The target was an OmpA-like domain-containing protein from unclassified Candidatus Rokubacteria.

Target sequence: MENVQFESGRAEIQAKCADKIAKLAAWMNENRQVAIALDGHVDDTKANDNDPTLGGRRVSAVRGALIAAGIAPGRISAGTFGAREPVCRDATDECLALNRRVEVLGARP

Starting minibinder sequence: MTVEEEFEKLKKEYPDYKVTLMTEEELYKKYGKYIEYEDPNILLIFTEDNKLIIALRVKENGKDYFFVFED

Folding the sequences together gives this model.
Amino acid sequence: MENVQFESGRAEIQAKCADKIAKLAAWMNENRQVAIALDGHVDDTKANDNDPTLGGRRVSAVRGALIAAGIAPGRISAGTFGAREPVCRDATDECLALNRRVEVLGARP
Amino acid sequence: MTVEEEFEKLKKEYPDYKVTLMTEEELYKKYGKYIEYEDPNILLIFTEDNKLIIALRVKENGKDYFFVFED
Repeated sequence: MENVQFESGRAEIQAKCADKIAKLAAWMNENRQVAIALDGHVDDTKANDNDPTLGGRRVSAVRGALIAAGIAPGRISAGTFGAREPVCRDATDECLALNRRVEVLGARP
Repeated sequence: MTVEEEFEKLKKEYPDYKVTLMTEEELYKKYGKYIEYEDPNILLIFTEDNKLIIALRVKENGKDYFFVFED
């Protein structure tokens, strides 16, 4: 499943990600036995992304969008790894942007 | 830096958040049923109306305190 990406320092779901979330919700509605886990991540090399609440707020935004699309809260677990699980360690903006994300993982009901 | 000094610093750094200071006992009494995620540093709490509350663990002299962030 694709990650949901975020602008530096922000937890709002970008318009370019709205289709991705709608497709996830539709898939979960077609597969009602499925539960997912959302894991929030930040890029702590940037001062405006080094907010200790940001990973949780990113997860909360994705979770809230799924609930608004009709997904039962019990089908969504939430967690945050902060900056502890980077996918890219280079100092370039493209690399660091990959770390600003919510990962979507399958979980058993 | 003491927990009280850090608390006052966080309130100044994050003026858009409502930040409160709780002991571990106070936090679990108020929010224990709603904890969704917990690790040594952070708790994610979703209330029954699906609002997010974030609690950051801090230790002082072997005791746990939490800085609790609300929208």

Every structure and binding effect described here was predicted by computation rather than measured.

The first candidate changed the binder's tyrosine 37 to phenylalanine and phenylalanine 46 to leucine. On strand 2, Tyr37 lay against target Gly79 and Thr80, hydrogen bonding to the latter's backbone. On strand 3, Phe46 covered target Ser60, Arg63 and Ala78. The pair scored below the starting design, which remained the template, the best design so far. Phe37 made no lasting contact and Leu46 reached only Arg63, so losing either the hydroxyl or the ring could have been responsible.

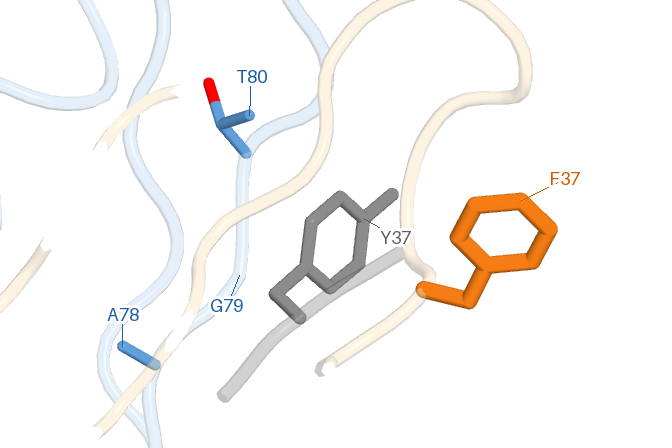
Tyrosine 37 to phenylalanine near target Ala78, Gly79 and Thr80, with the old side chain gray, the new one orange and target residues blue. These views use one predicted model apiece and draw its polar contacts as dashes; the text goes by what most predictions agree on, which may be fewer bonds.

Next came leucine 44 to phenylalanine, on strand 3, where the leucine rested on target Gly56, Gly79 and Thr80. This was predicted to destabilize the complex severely, and no reliable binding arrangement emerged. Glycines let a partner come close to the backbone, probably leaving too little room for a rigid ring.

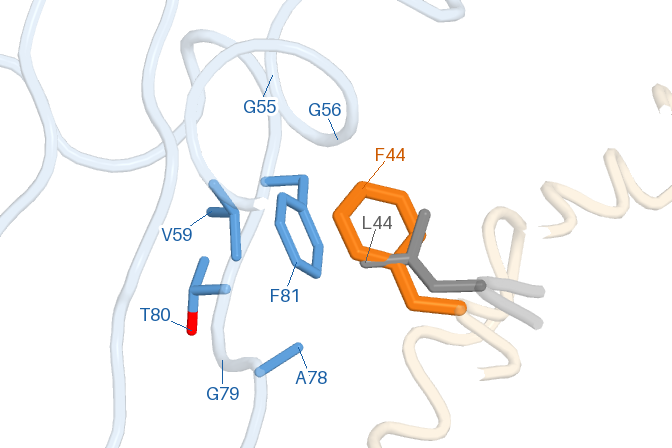
Leucine 44 to phenylalanine beside target Gly56, Gly79 and Thr80.

On strand 4, leucine 52 to tryptophan replaced a side chain that leaned on Arg57 and Ser60 of a target helix. The candidate scored far below the template and could not be placed with confidence. The bulky indole may not have fitted against the helix.

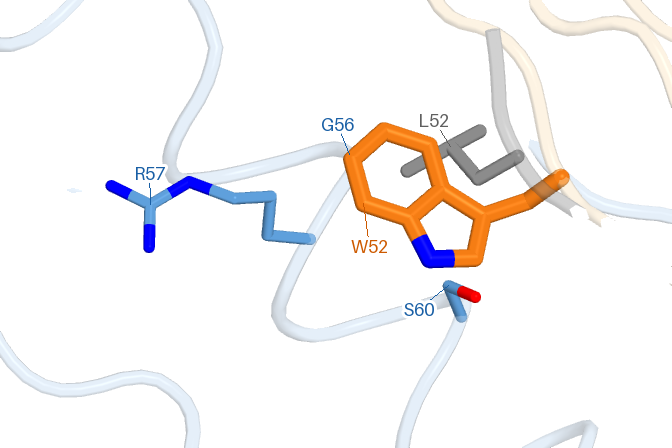
Leucine 52 to tryptophan facing target Gly56, Arg57 and Ser60.

Phenylalanine 46 to tryptophan enlarged the ring lying over target Ser60, Arg63 and Ala78. A large destabilization was predicted, with the binder's position left uncertain. Aromatic character alone was apparently insufficient, and size or shape mattered too.

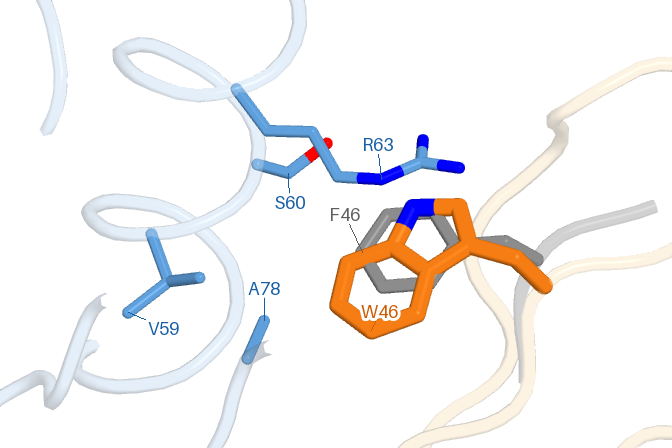
Phenylalanine 46 to tryptophan among target Val59, Ser60, Arg63 and Ala78.

Another candidate paired tyrosine 14 to phenylalanine with glutamate 36 to isoleucine. The binder's loop residue Tyr14 touched target Asp51, while Glu36, on strand 2, met target Ala78 and hydrogen bonded to its backbone. Together they scored far below the template and gave no dependable model of the complex. Both removed polar groups from the interface, but their effects could not be separated.

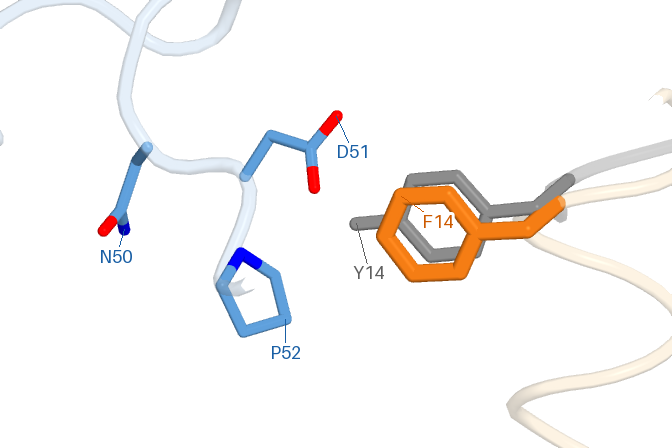
Tyrosine 14 to phenylalanine near target Asn50, Asp51 and Pro52.

Isoleucine 54 to threonine was then combined with aspartate 64 to threonine. Ile54, on the binder's strand 4, sat against target Thr53, whereas Asp64, on strand 5, had no persistent target contact. The combination was predicted to stabilize the complex and became the template. Thr54 still met Thr53, and Thr64 stayed unengaged. A smaller, polar residue may have suited the target threonine, though the contacts did not explain the gain.

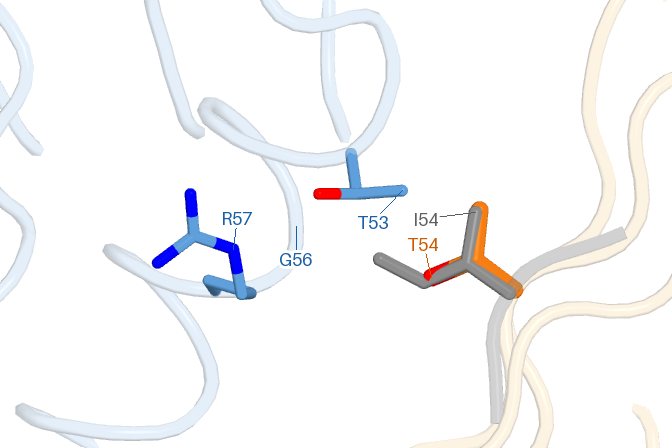
Isoleucine 54 to threonine beside target Thr53, Gly56 and Arg57.

That template received phenylalanine 46 to serine and leucine 52 to glutamate. The ring had spanned target Ser60, Arg63 and Ala78, and the leucine had lain along Gly56, Arg57 and Ser60. This candidate scored far below its parent, with no convincing bound position. Although polar side chains can partner arginines, giving up neighboring hydrophobic contacts probably cost more than they could repay.

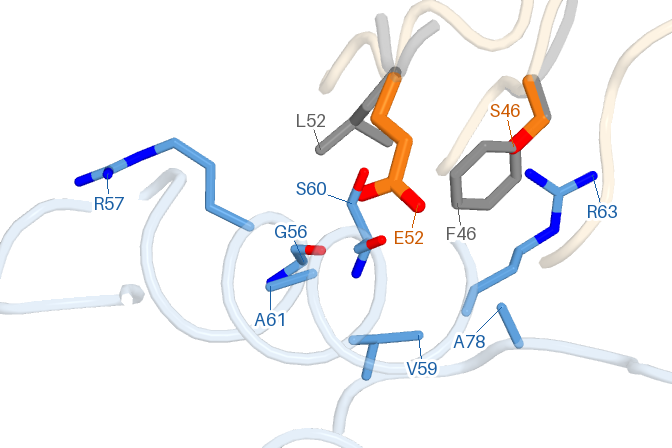
Leucine 52 to glutamate and phenylalanine 46 to serine, laid onto the earlier design's pose near target Arg57, Ser60, Arg63 and Ala78.

Glutamate 6 to lysine came with phenylalanine 69 to leucine. Glu6, in the binder's first helix, had no regular contact with the target, and Phe69, on strand 5, pressed on target Thr53. The candidate scored above the template, and both mutations were carried forward. Lys6 remained out of contact, and Leu69 only grazed Thr53. Binder Tyr14 gained a hydrogen bond to target Asp51 and a contact with Thr53, but left Pro52. Meanwhile, binder Tyr17 lost its bond to Asp51, and binder Ile42 left target Thr80. The smaller leucine may have let Tyr14 settle differently, but the charge reversal could also have contributed.

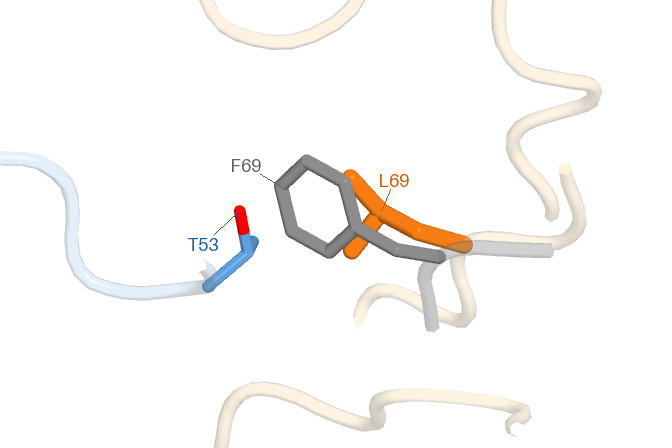
Phenylalanine 69 to leucine next to target Thr53.

The following candidate joined leucine 27 to phenylalanine, at a position in the binder's second helix without steady target contact, and phenylalanine 46 to isoleucine, over target Ser60, Arg63 and Ala78. It was predicted to destabilize the complex greatly. Phe27 found no target partner, and Ile46 retained only Arg63, suggesting that the shorter, branched side chain could not span the patch.

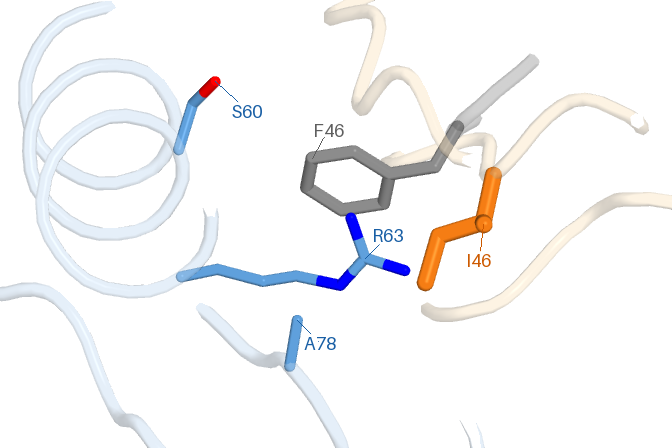
Phenylalanine 46 to isoleucine with target Ser60, Arg63 and Ala78.

Tyrosine 14 to lysine was tried alongside phenylalanine 46 to tyrosine. Binder Tyr14 now hydrogen bonded to target Asp51 and touched Thr53, while Phe46 occupied its usual patch around target Ser60. The result scored far below the template, and its placement was unreliable. Lysine may have been a poor substitute for a ring despite the nearby aspartate, or the added hydroxyl at position 46 may have lacked room.

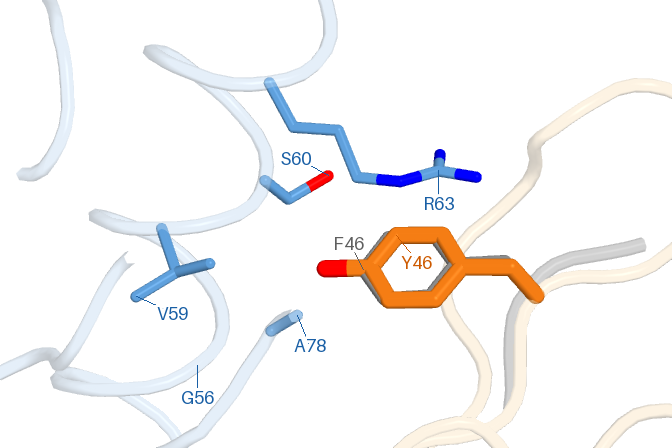
Phenylalanine 46 to tyrosine among target Val59, Ser60, Arg63 and Ala78.

Phenylalanine 46 to isoleucine returned, this time with phenylalanine 66 to tyrosine. The first ring contacted target Ser60, Arg63 and Ala78, and the second, on strand 5, had no consistent target partner. The prediction was a strongly destabilized complex. Tyr66 added no contact and Ile46 again held only Arg63, pointing to the shared mutation as the likely cause.

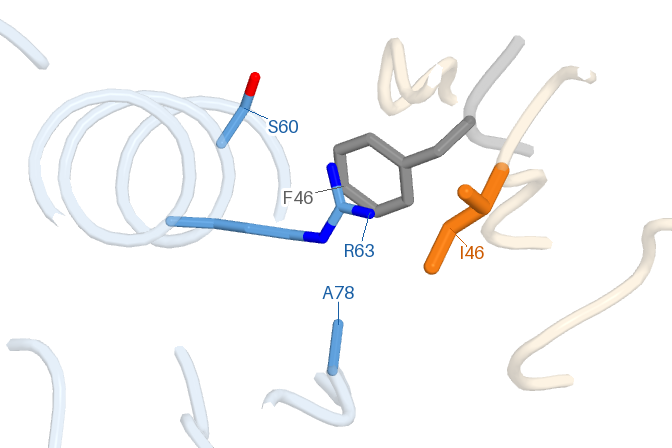
Target Ser60, Arg63 and Ala78 around the mutation of phenylalanine 46 to isoleucine.

Then phenylalanine 46 to isoleucine was made alone, at the same patch. It scored far below the template, showing that this mutation was enough for a large predicted loss. Contacts with target Ser60 and Ala78 disappeared, and binder Asn50 lost its hydrogen bond to target Arg63 and its contact with Ile67. A new hydrogen bond from binder Tyr37 to target Arg84 did not compensate. The flat ring seemed to bridge the target's helix and strand in a way that isoleucine, though also hydrophobic, could not.

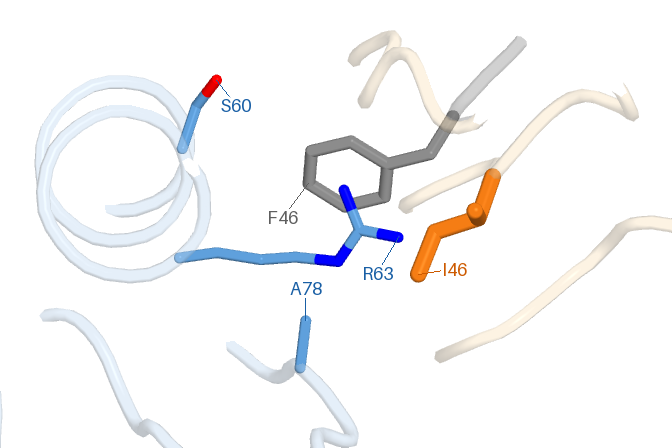
Phenylalanine 46 to isoleucine opposite target Ser60, Arg63 and Ala78.

Aspartate 39 to glutamate was next coupled with phenylalanine 46 to isoleucine. On the binder's strand 2, Asp39 formed a salt bridge with target Arg84, while Phe46 bridged target Ser60, Arg63 and Ala78. These mutations were predicted to destabilize the complex sharply. Glu39 merely brushed target Thr80, Phe81 and Arg84, so keeping the charge did not keep the salt bridge. Ile46, again limited to Arg63, could have accounted for the outcome by itself.

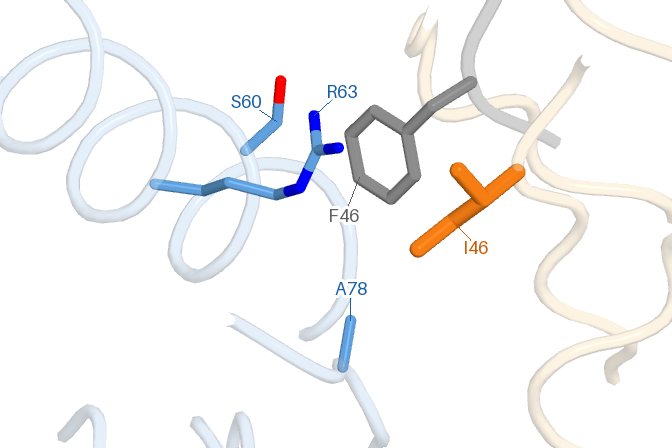
Phenylalanine 46 to isoleucine, shown against target Ser60, Arg63 and Ala78.

Tyrosine 37 to methionine and leucine 52 to alanine came together. The tyrosine had covered target Gly79 and Thr80 and bonded to the Thr80 backbone, and the leucine had met target Gly56, Arg57 and Ser60. Their replacements scored far below the template and yielded no trustworthy pose. Methionine lacked the ring and hydroxyl, and alanine the reach, so either could have loosened the modelled interface.

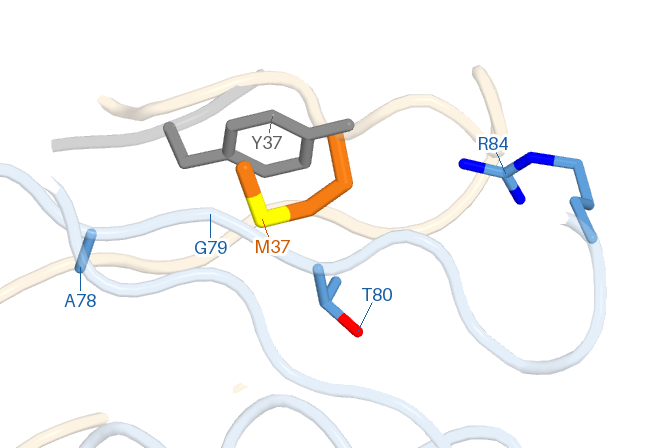
Tyrosine 37 to methionine, overlaid on the earlier design's pose near target Ala78, Gly79, Thr80 and Arg84.

Threonine 54 to glutamine lengthened a side chain that by now only skimmed target Thr53. This mutation was predicted to stabilize the complex, and it entered the template. Gln54 lay against Thr53 and hydrogen bonded to its backbone. The longer, flexible side chain probably brought its amide within reach of a partner that neither isoleucine nor threonine had bonded to.

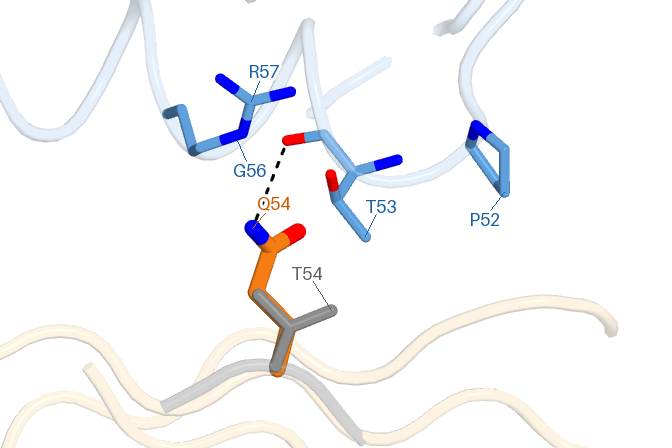
Threonine 54 to glutamine near target Pro52, Thr53, Gly56 and Arg57.

Phenylalanine 46 to asparagine put an amide in place of the ring over target Ser60, Arg63 and Ala78. The candidate scored far below the new template. Asn46 hydrogen bonded to Arg63 but gave up the ring's packing, and binder Leu44 lost touch with target Gly56. Hydrogen bonding apparently could not replace a broad, well-fitted surface here.

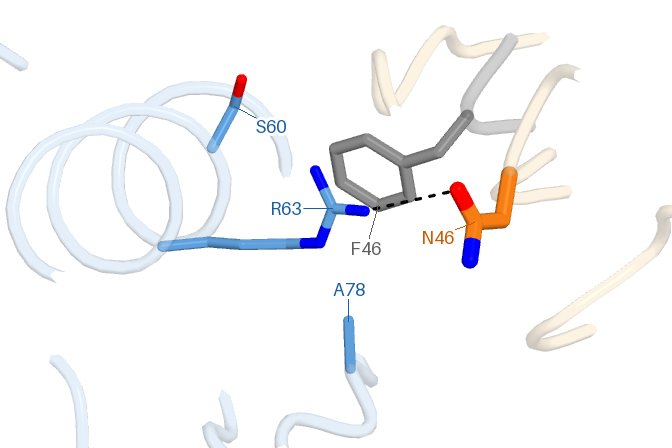
Phenylalanine 46 to asparagine beside target Ser60, Arg63 and Ala78.

The best design was therefore the template containing Gln54. Relative to the start, it carried glutamate 6 to lysine, isoleucine 54 to glutamine, aspartate 64 to threonine and phenylalanine 69 to leucine. It scored far above the starting design, with a confidently predicted interface.

Final sequence: MTVEEKFEKLKKEYPDYKVTLMTEEELYKKYGKYIEYEDPNILLIFTEDNKLIQALRVKENGKTYFFVLED

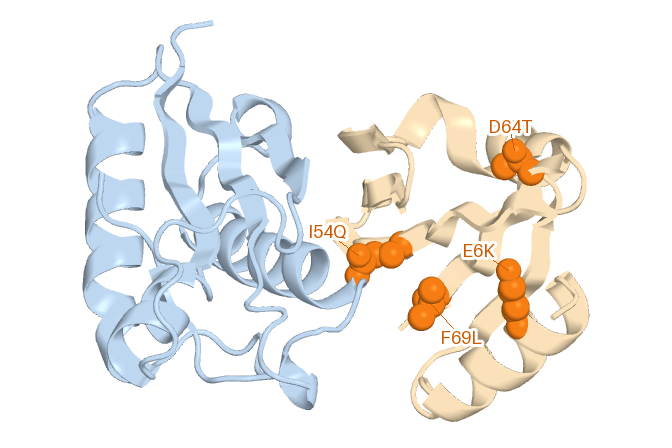
The whole final complex, with the target pale blue, the binder pale orange and side chains that differ from the start as orange spheres.

For this target, the predictions favored a closely fitted hydrophobic center on the binder's sheet: Leu44 against target Gly56, Gly79 and Thr80, Phe46 across Ser60, Arg63 and Ala78, and Leu52 along Arg57 and Ser60. They disfavored large aromatics in place of those leucines, and every candidate that replaced Phe46 scored below its template.

Around that center, they favored polar binder residues with suitable reach, most clearly Gln54 bonding to the backbone of target Thr53. The best design also kept Glu36 and Tyr37 bonded to the target backbone at Ala78 and Thr80, and paired binder Tyr14, Tyr17, Asp39 and Asn50 with target Asp51, Arg57, Arg84 and Arg63, respectively, though none of these was tested alone. Lys6, Thr64 and Leu69 were favored only within paired mutations. Overall, the predictions favored preserving the shape of the central side chains and adding hydrogen bonds at the edge, without trading central packing for polarity.